User: A tyrosine flanked by charged residues sits on a helix of my target, a TIR domain-containing protein from the Terrabacteria group. What surrounds it in the complex with this 64-residue minibinder?

Target: MSSNQPVKKPIEILFSYAREDEKLRDELEKGLSVLKRQNRIVCWHDRQISGGDPWEQAISSHLDTADIILLLVSRAFIASDYSNRVEVRYALERHEKGEVRVIPVILRQCDWHNEPFAKLQALPRDARPVTDWSNLDNALYDVVSGIKKVVVELEKGQ

Starting binder: LREYLAGVARARIKEFSHNPGAKRTLTRYKRQIERARTEDALIRAFFRVLDASRDARRAEEAAQ

Folding the sequences together gives this model.
């Protein structure tokens, strides 16, 4: 039962990911298409340099407004430049304050257990890397299911 | 790192050029980026820029 009678504001999801993982990010976003069509979420992933000031494009303009930040974790993500590490640090501090939900999504096997986000509950289940599943669709379904639970939870707090 | 983060702060100041209070606050925090003597102080000043821009954006949306 919805307690919000006016137009619901979509839950904003920011993808934080390395360029090498663009294809997996795209496939995960396709798994969210039902939520997008229902206007329950909006997704942001604008890290591309579009010809303006490079630093404006390297740190997402949605970092400070997103409701959910998905960290698409891979070796490339961990090895990314210092601006990405500052972005992650900010996201985690907002998470600790209850201002945003940060969700690590382990895309590929990598040495992430020493990263600051290692203490967060990761997706897919058991933090099994997406690419280690025998069926990619099943891995992404599990990730989407976890994300949807968070979306539903946040919708109730609107 | 300092020049990079100060550049992001300049972009946020430009975004709020129509809002003198927000512009003043963001400019103050950008100056803290420029003057920071440690990496931690530098990053903390940058986070103040991000928080202030979020607060200003929310205030403008609420006033509409």
């Amino acid at each position: 039962m919805s307690s919000n009678q006016p137009v619901k504001k979509p839950i904003e999801i920011l993808f934080s990911y390395a360029r090498e993982d663009e294809k997996l990010r795209d496939e995960l976003e396709k798994g969210l298409s039902v939520l997008k069509r229902q206007n329950r979420i909006v997704c942001w992933h604008d890290r591309q340099i579009s010809g303006g000031d490079p630093w404006e494009q390297a740190i997402s303009s949605h970092l400070d407004t997103a409701d959910i930040i998905l960290l698409l974790v891979s070796r490339a993500f961990i090895a990314s430049d210092y601006s990405n590490r500052v972005e992650v640090r900010y996201a985690l501090e907002r998470h600790e304050k209850g201002e945003v939900r940060v969700i690590p999504v382990i895309l590929r096997q990598c040495d992430w257990h020493n990263e600051p986000f290692a203490k967060l509950q990761a997706l897919p289940r058991d933090a099994r890397p997406v690419t280690d599943w025998s069926n990619l669709d099943n891995a992404l379904y599990d990730v989407v299911s976890g994300i949807k639970k968070v979306v539903v939870e946040l919708e109730k707090g609107q | 790192l300092r020049e990079y983060l100060a550049g992001v702060a300049r972009a946020r100041i430009k975004e709020f050029s129509h809002n003198p209070g927000a512009k003043r606050t963001l400019t103050r925090y950008k100056r803290q980026i420029e003057r920071a003597r440690t990496e931690d102080a530098l990053i903390r000043a940058f986070f103040r820029v991000l928080d202030a821009s979020r607060d200003a954006r929310r205030a403008e949306e609420a006033a509409q």

Expert: That is the target's Y90, on a helix with V86, R89 and E93, beside a loop carrying I59, S61 and D64. The binder meets this surface mainly with helix 3 and partly with helix 1. Every structure and binding outcome here is computed, not measured.

User: The binder's G7, in helix 1, has no steady target contact. Can G7A be regarded as beneficial?

Expert: No, it is predicted to be inconsequential. A7 reaches the target's W55, while the binder's E39 stops packing on Y82. The starting design stays.

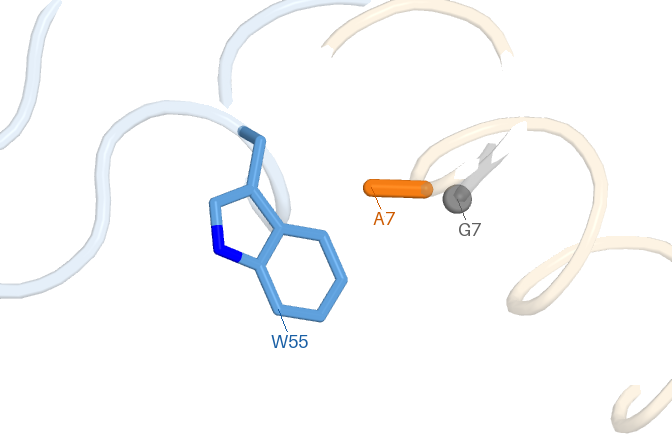
G7A near the target's W55, with the old side chain gray, the new one orange and target residues blue. These views use one predicted model apiece and draw its polar contacts as dashes; the description keeps to bonds found in a majority of the models.

User: The binder's Y4, also in helix 1, packs on the target's A58, I59 and S83. Could Y4Q give a tighter hold?

Expert: Yes, the modelled hold is tighter, and this becomes the best design so far. Q4 trades that packing for a hydrogen bond to S83, and the binder's R12 gains one to the target's S61 backbone. A slimmer side chain may let helix 1 settle better.

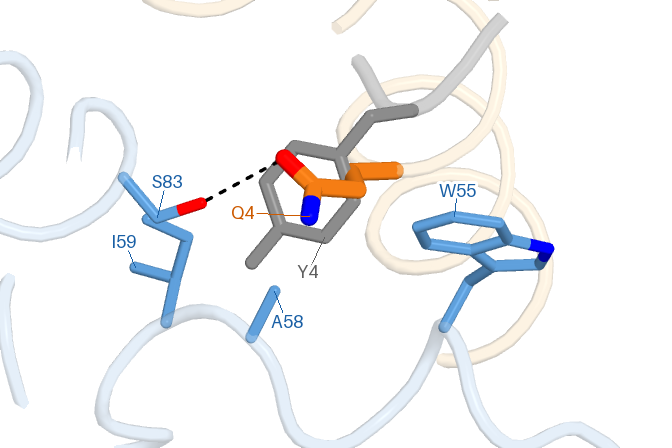
Y4Q with the target's W55, A58, I59 and S83.

User: Is binding lost with Q4F, which replaces that hydrogen-bond partner of S83?

Expert: Yes, predicted binding declines, so Q4 stays. F4 packs on the target's W55, A58 and I59, but the bonds to S83 and the S61 backbone disappear. Both aromatic rings trail glutamine, suggesting that bulk suits this spot poorly.

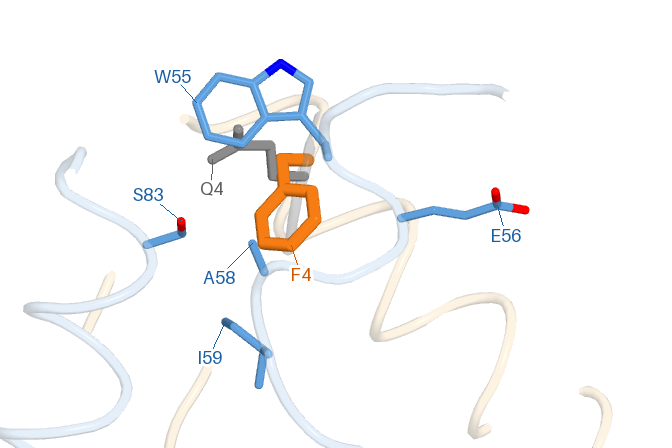
Q4F with the target's W55, E56, A58, I59 and S83.

User: The binder's D40, in helix 3, forms a salt bridge with the target's R89. How does the D40M mutant compare with the best design so far?

Expert: It is predicted to bind far more weakly, and D40 is kept. M40 finds no steady contact, and the binder's I43 stops packing on R89. The aspartate probably both offsets the arginine's charge and positions it for that packing.

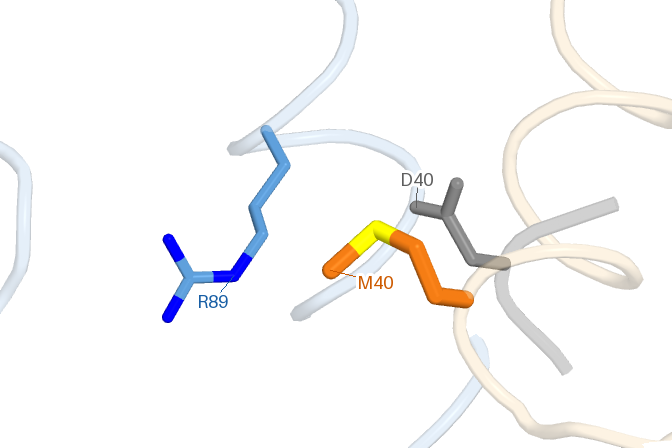
D40M with the target's R89.

User: In helix 1, the binder's R12 bonds to the target's S61 backbone and forms a salt bridge with D64. Is R12K deleterious?

Expert: No, it is computed to be advantageous and is carried forward. K12 keeps both interactions, and the binder's S53 regains a hydrogen bond to D64. Lysine's smaller tip may leave more room around that aspartate, though the S53 bond also appears in weaker mutants.

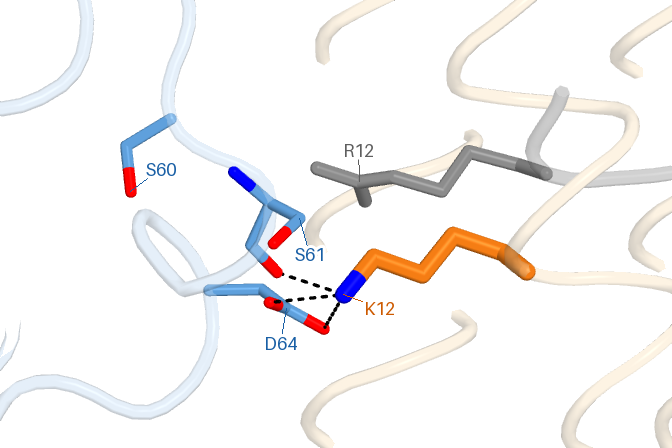
R12K with the target's S60, S61 and D64.

User: In this design, the binder's Q4 has no steady contact, while F47 in helix 3 packs on the target's V86, R89, Y90 and E93. Is Q4L+F47Y beneficial?

Expert: No, the prediction is detrimental, and neither substitution is kept. L4 packs on the target's I59, and Y47 retains the ring's contacts while adding hydrogen bonds to the V86 and Y90 backbone. This pair alone cannot show which is responsible.

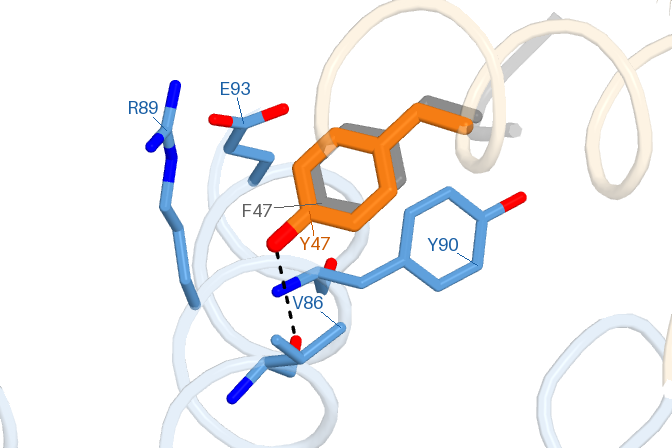
F47Y, from Q4L+F47Y, with the target's V86, R89, Y90 and E93.

User: Could F47W, with a larger ring against those same four residues, tighten the hold?

Expert: No, the modelled hold is far looser, so F47 stays. W47 still packs on R89, Y90 and E93 but loses V86. The indole is probably too large to sit as phenylalanine does.

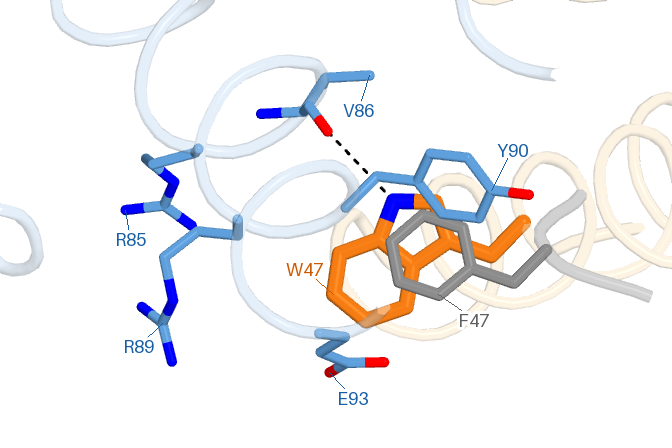
F47W with the target's R85, V86, R89, Y90 and E93.

User: F47L+E61K changes that same ring and the binder's E61, which only grazes the target's K9 from late in helix 3. Is binding lost?

Expert: Yes, predicted binding declines steeply, and both are dropped. The mutant cannot be placed reliably on the target, so its contacts are unknown. Leucine might underfill the site and lysine might repel K9, but the two effects cannot be separated.

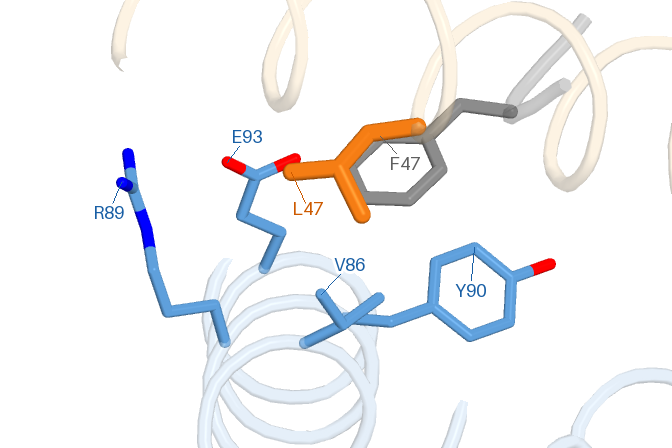
F47L, from F47L+E61K, with the target's V86, R89, Y90 and E93.

User: F47's neighbors include the target's positively charged R89. How does the F47E mutant bind by comparison?

Expert: Far more weakly, by prediction, so F47 remains. E47 forms a salt bridge with R89 and packs on Y90, but loses V86 and lies near the negative E93. A charge pair apparently cannot replace the ring's broad nonpolar surface.

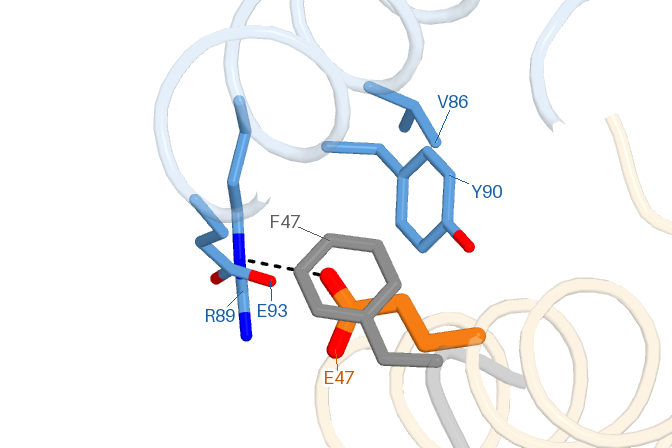
F47E with the target's V86, R89, Y90 and E93.

User: Is F47Y alone deleterious, given the phenylalanine's packing from V86 to E93?

Expert: Yes, it is computed to be deleterious and is not kept. Y47 again preserves the packing and bonds to the V86 and Y90 backbone. Those bonds may not repay the cost of stripping water from the hydroxyl. This substitution could thus account for the Q4L+F47Y decline.

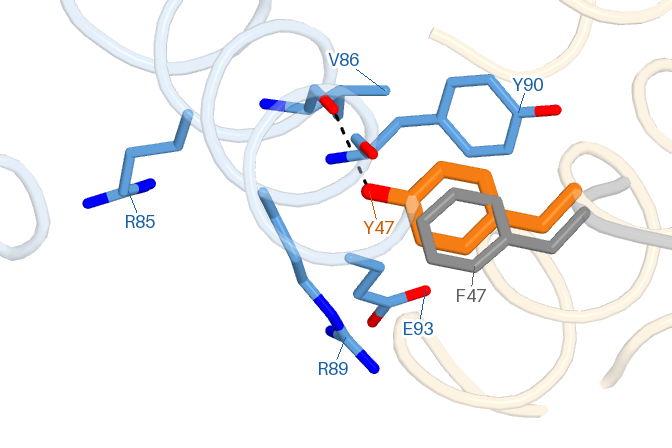
F47Y with the target's R85, V86, R89, Y90 and E93.

User: In helix 3, the binder's L50 packs on the target's L63, D64 and Y90, and R57 forms a salt bridge with D64 and packs on T65. Can L50M+R57H be regarded as beneficial?

Expert: Yes, it is predicted to be beneficial, giving a new best design so far. M50 keeps leucine's partners, and H57 keeps T65 but gives up the salt bridge. The binder's D51 gains a salt bridge with the target's K97 and a backbone hydrogen bond to Y90. Helix 3 may seat better, but neither substitution can be credited alone.

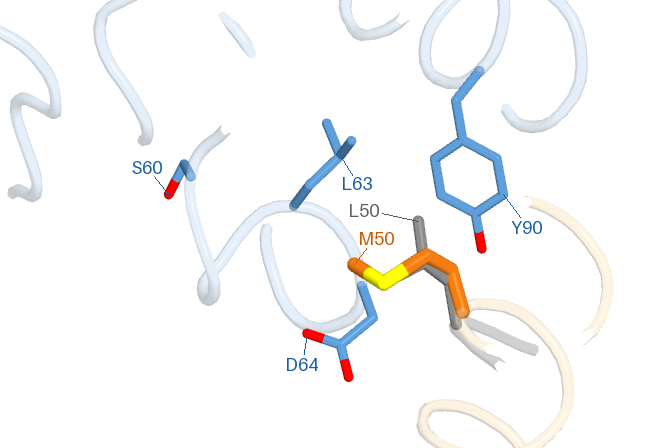
L50M, from L50M+R57H, with the target's S60, L63, D64 and Y90.

User: That D51 now bonds to Y90 and K97, close to the target's negative E99, whereas the binder's E3 in helix 1 has no steady contact. Could E3Q+D51E tighten the hold?

Expert: No, a looser hold is expected, and both are discarded. Q3 also lacks a partner, and E51 only brushes Y90 and K97. The longer side chain plausibly misplaces the carboxylate, although E3Q may contribute.

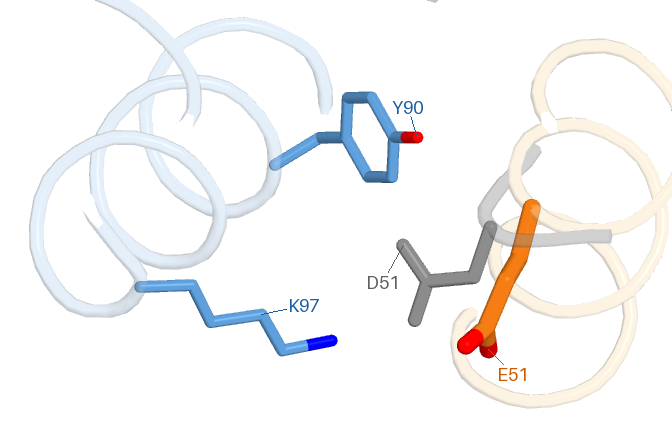
D51E, from E3Q+D51E, with the target's Y90 and K97.

User: The binder's Q4 now packs on the target's W55, and R44 in helix 3 forms a salt bridge with E93 near the like-charged R89. Is binding lost with Q4L+R44H?

Expert: No, predicted binding is preserved, and the best design so far stands. L4 packs on the target's I59 and S83, while H44 scarcely reaches R89. Losing the salt bridge may be offset by less repulsion or by the leucine's packing.

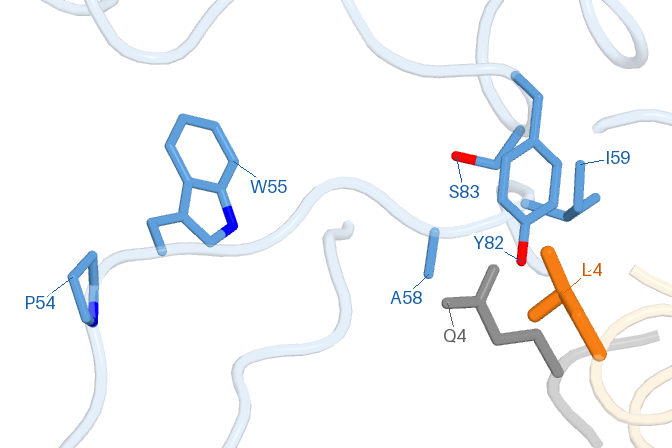
Q4L, from Q4L+R44H, with the target's P54, W55, A58, I59, Y82 and S83.

User: The binder's G7 still has no steady partner. How does the G7K mutant compare?

Expert: It is modelled to bind about equally, so G7 stays. K7 just skims the target's E56, and Q4 loses W55. Like alanine, lysine seems to find little to gain here.

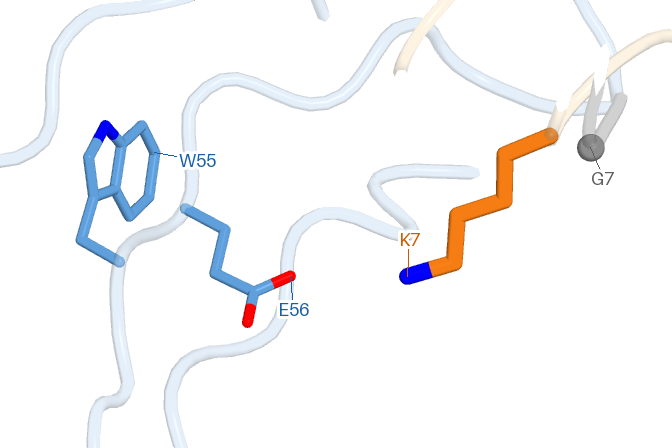
G7K with the target's W55 and E56.

User: The binder's Q4 rests on the target's W55, and H57 on T65. Is Q4Y+H57R, which restores two starting residues, deleterious?

Expert: Yes, strongly so in the prediction, and neither is kept. Y4 packs on W55, A58, I59 and S83 and bonds to the I59 backbone. R57 keeps T65 and recovers the D64 salt bridge, but the binder's D51 loses its backbone bond to Y90. The result fits the earlier trouble with rings at position 4, though R57 may share the blame.

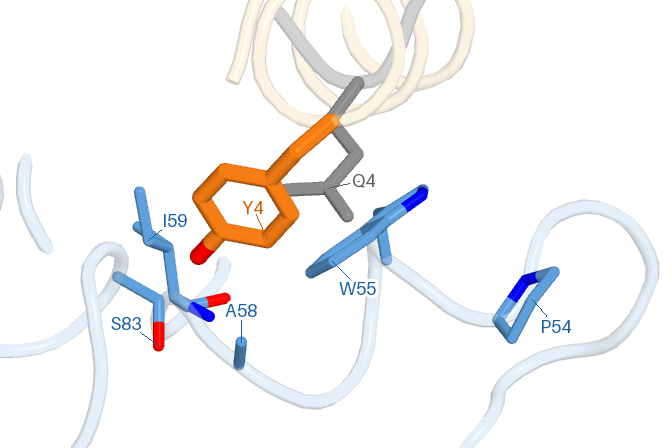
Q4Y, from Q4Y+H57R, with the target's P54, W55, A58, I59 and S83.

User: The binder's E15, in helix 1, has no steady target contact. Is E15K beneficial?

Expert: Yes, it is predicted to be beneficial and is carried forward. K15 has no steady partner either, so contacts do not explain the gain.

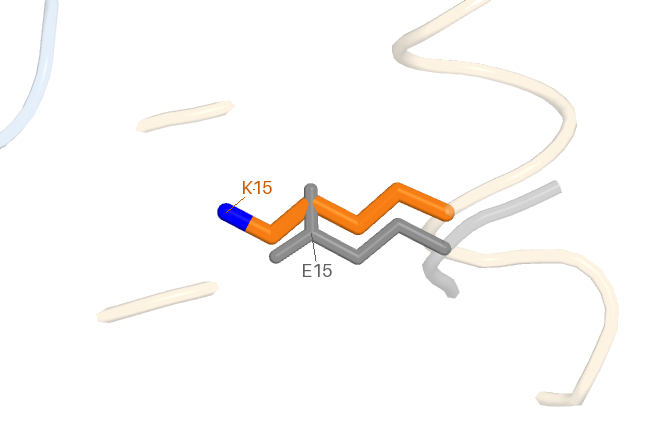
E15K, with no target residue close enough to be drawn.

User: Which design is best overall?

Expert: The one carrying Y4Q+R12K+E15K+L50M+R57H. It is predicted to bind far better than the start, with a confidently modelled interface.

Final binder: LREQLAGVARAKIKKFSHNPGAKRTLTRYKRQIERARTEDALIRAFFRVMDASRDAHRAEEAAQ

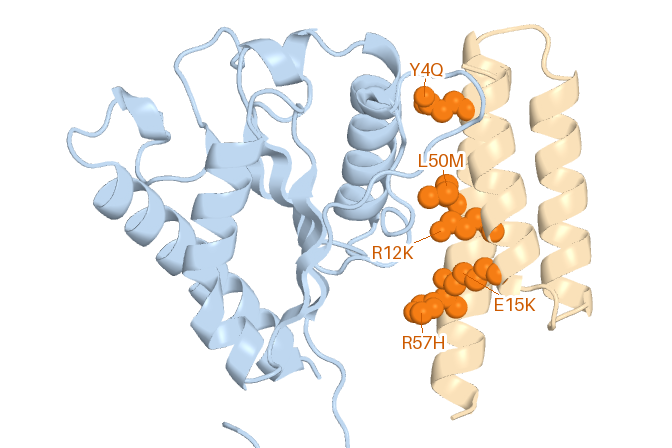
The final complex, target pale blue and binder pale orange, with side chains that differ from the start as orange spheres.

User: What does this target want from a binder?

Expert: The predictions favor a nonpolar core on helix 3, with phenylalanine at 47 against the target's R89, Y90 and E93. Beside it, the binder's I43 and F46 cover V86, and M50 meets L63, D64 and Y90, though I43 and F46 are never varied.

Around that core, they favor aspartate at 40 for the target's R89, lysine at 12 for S61 and D64, and glutamine at 4 near S83. Aspartate at 51, facing Y90 and K97, and the M50 and H57 pairing are supported only by double mutants. Lysine at 15 is favored for unclear reasons, while position 7 looks tolerant.

They disfavor aromatic rings at 4, losing the charge at 40, and a larger, hydroxyl-bearing or acidic side chain at 47, even where the substitution adds contacts.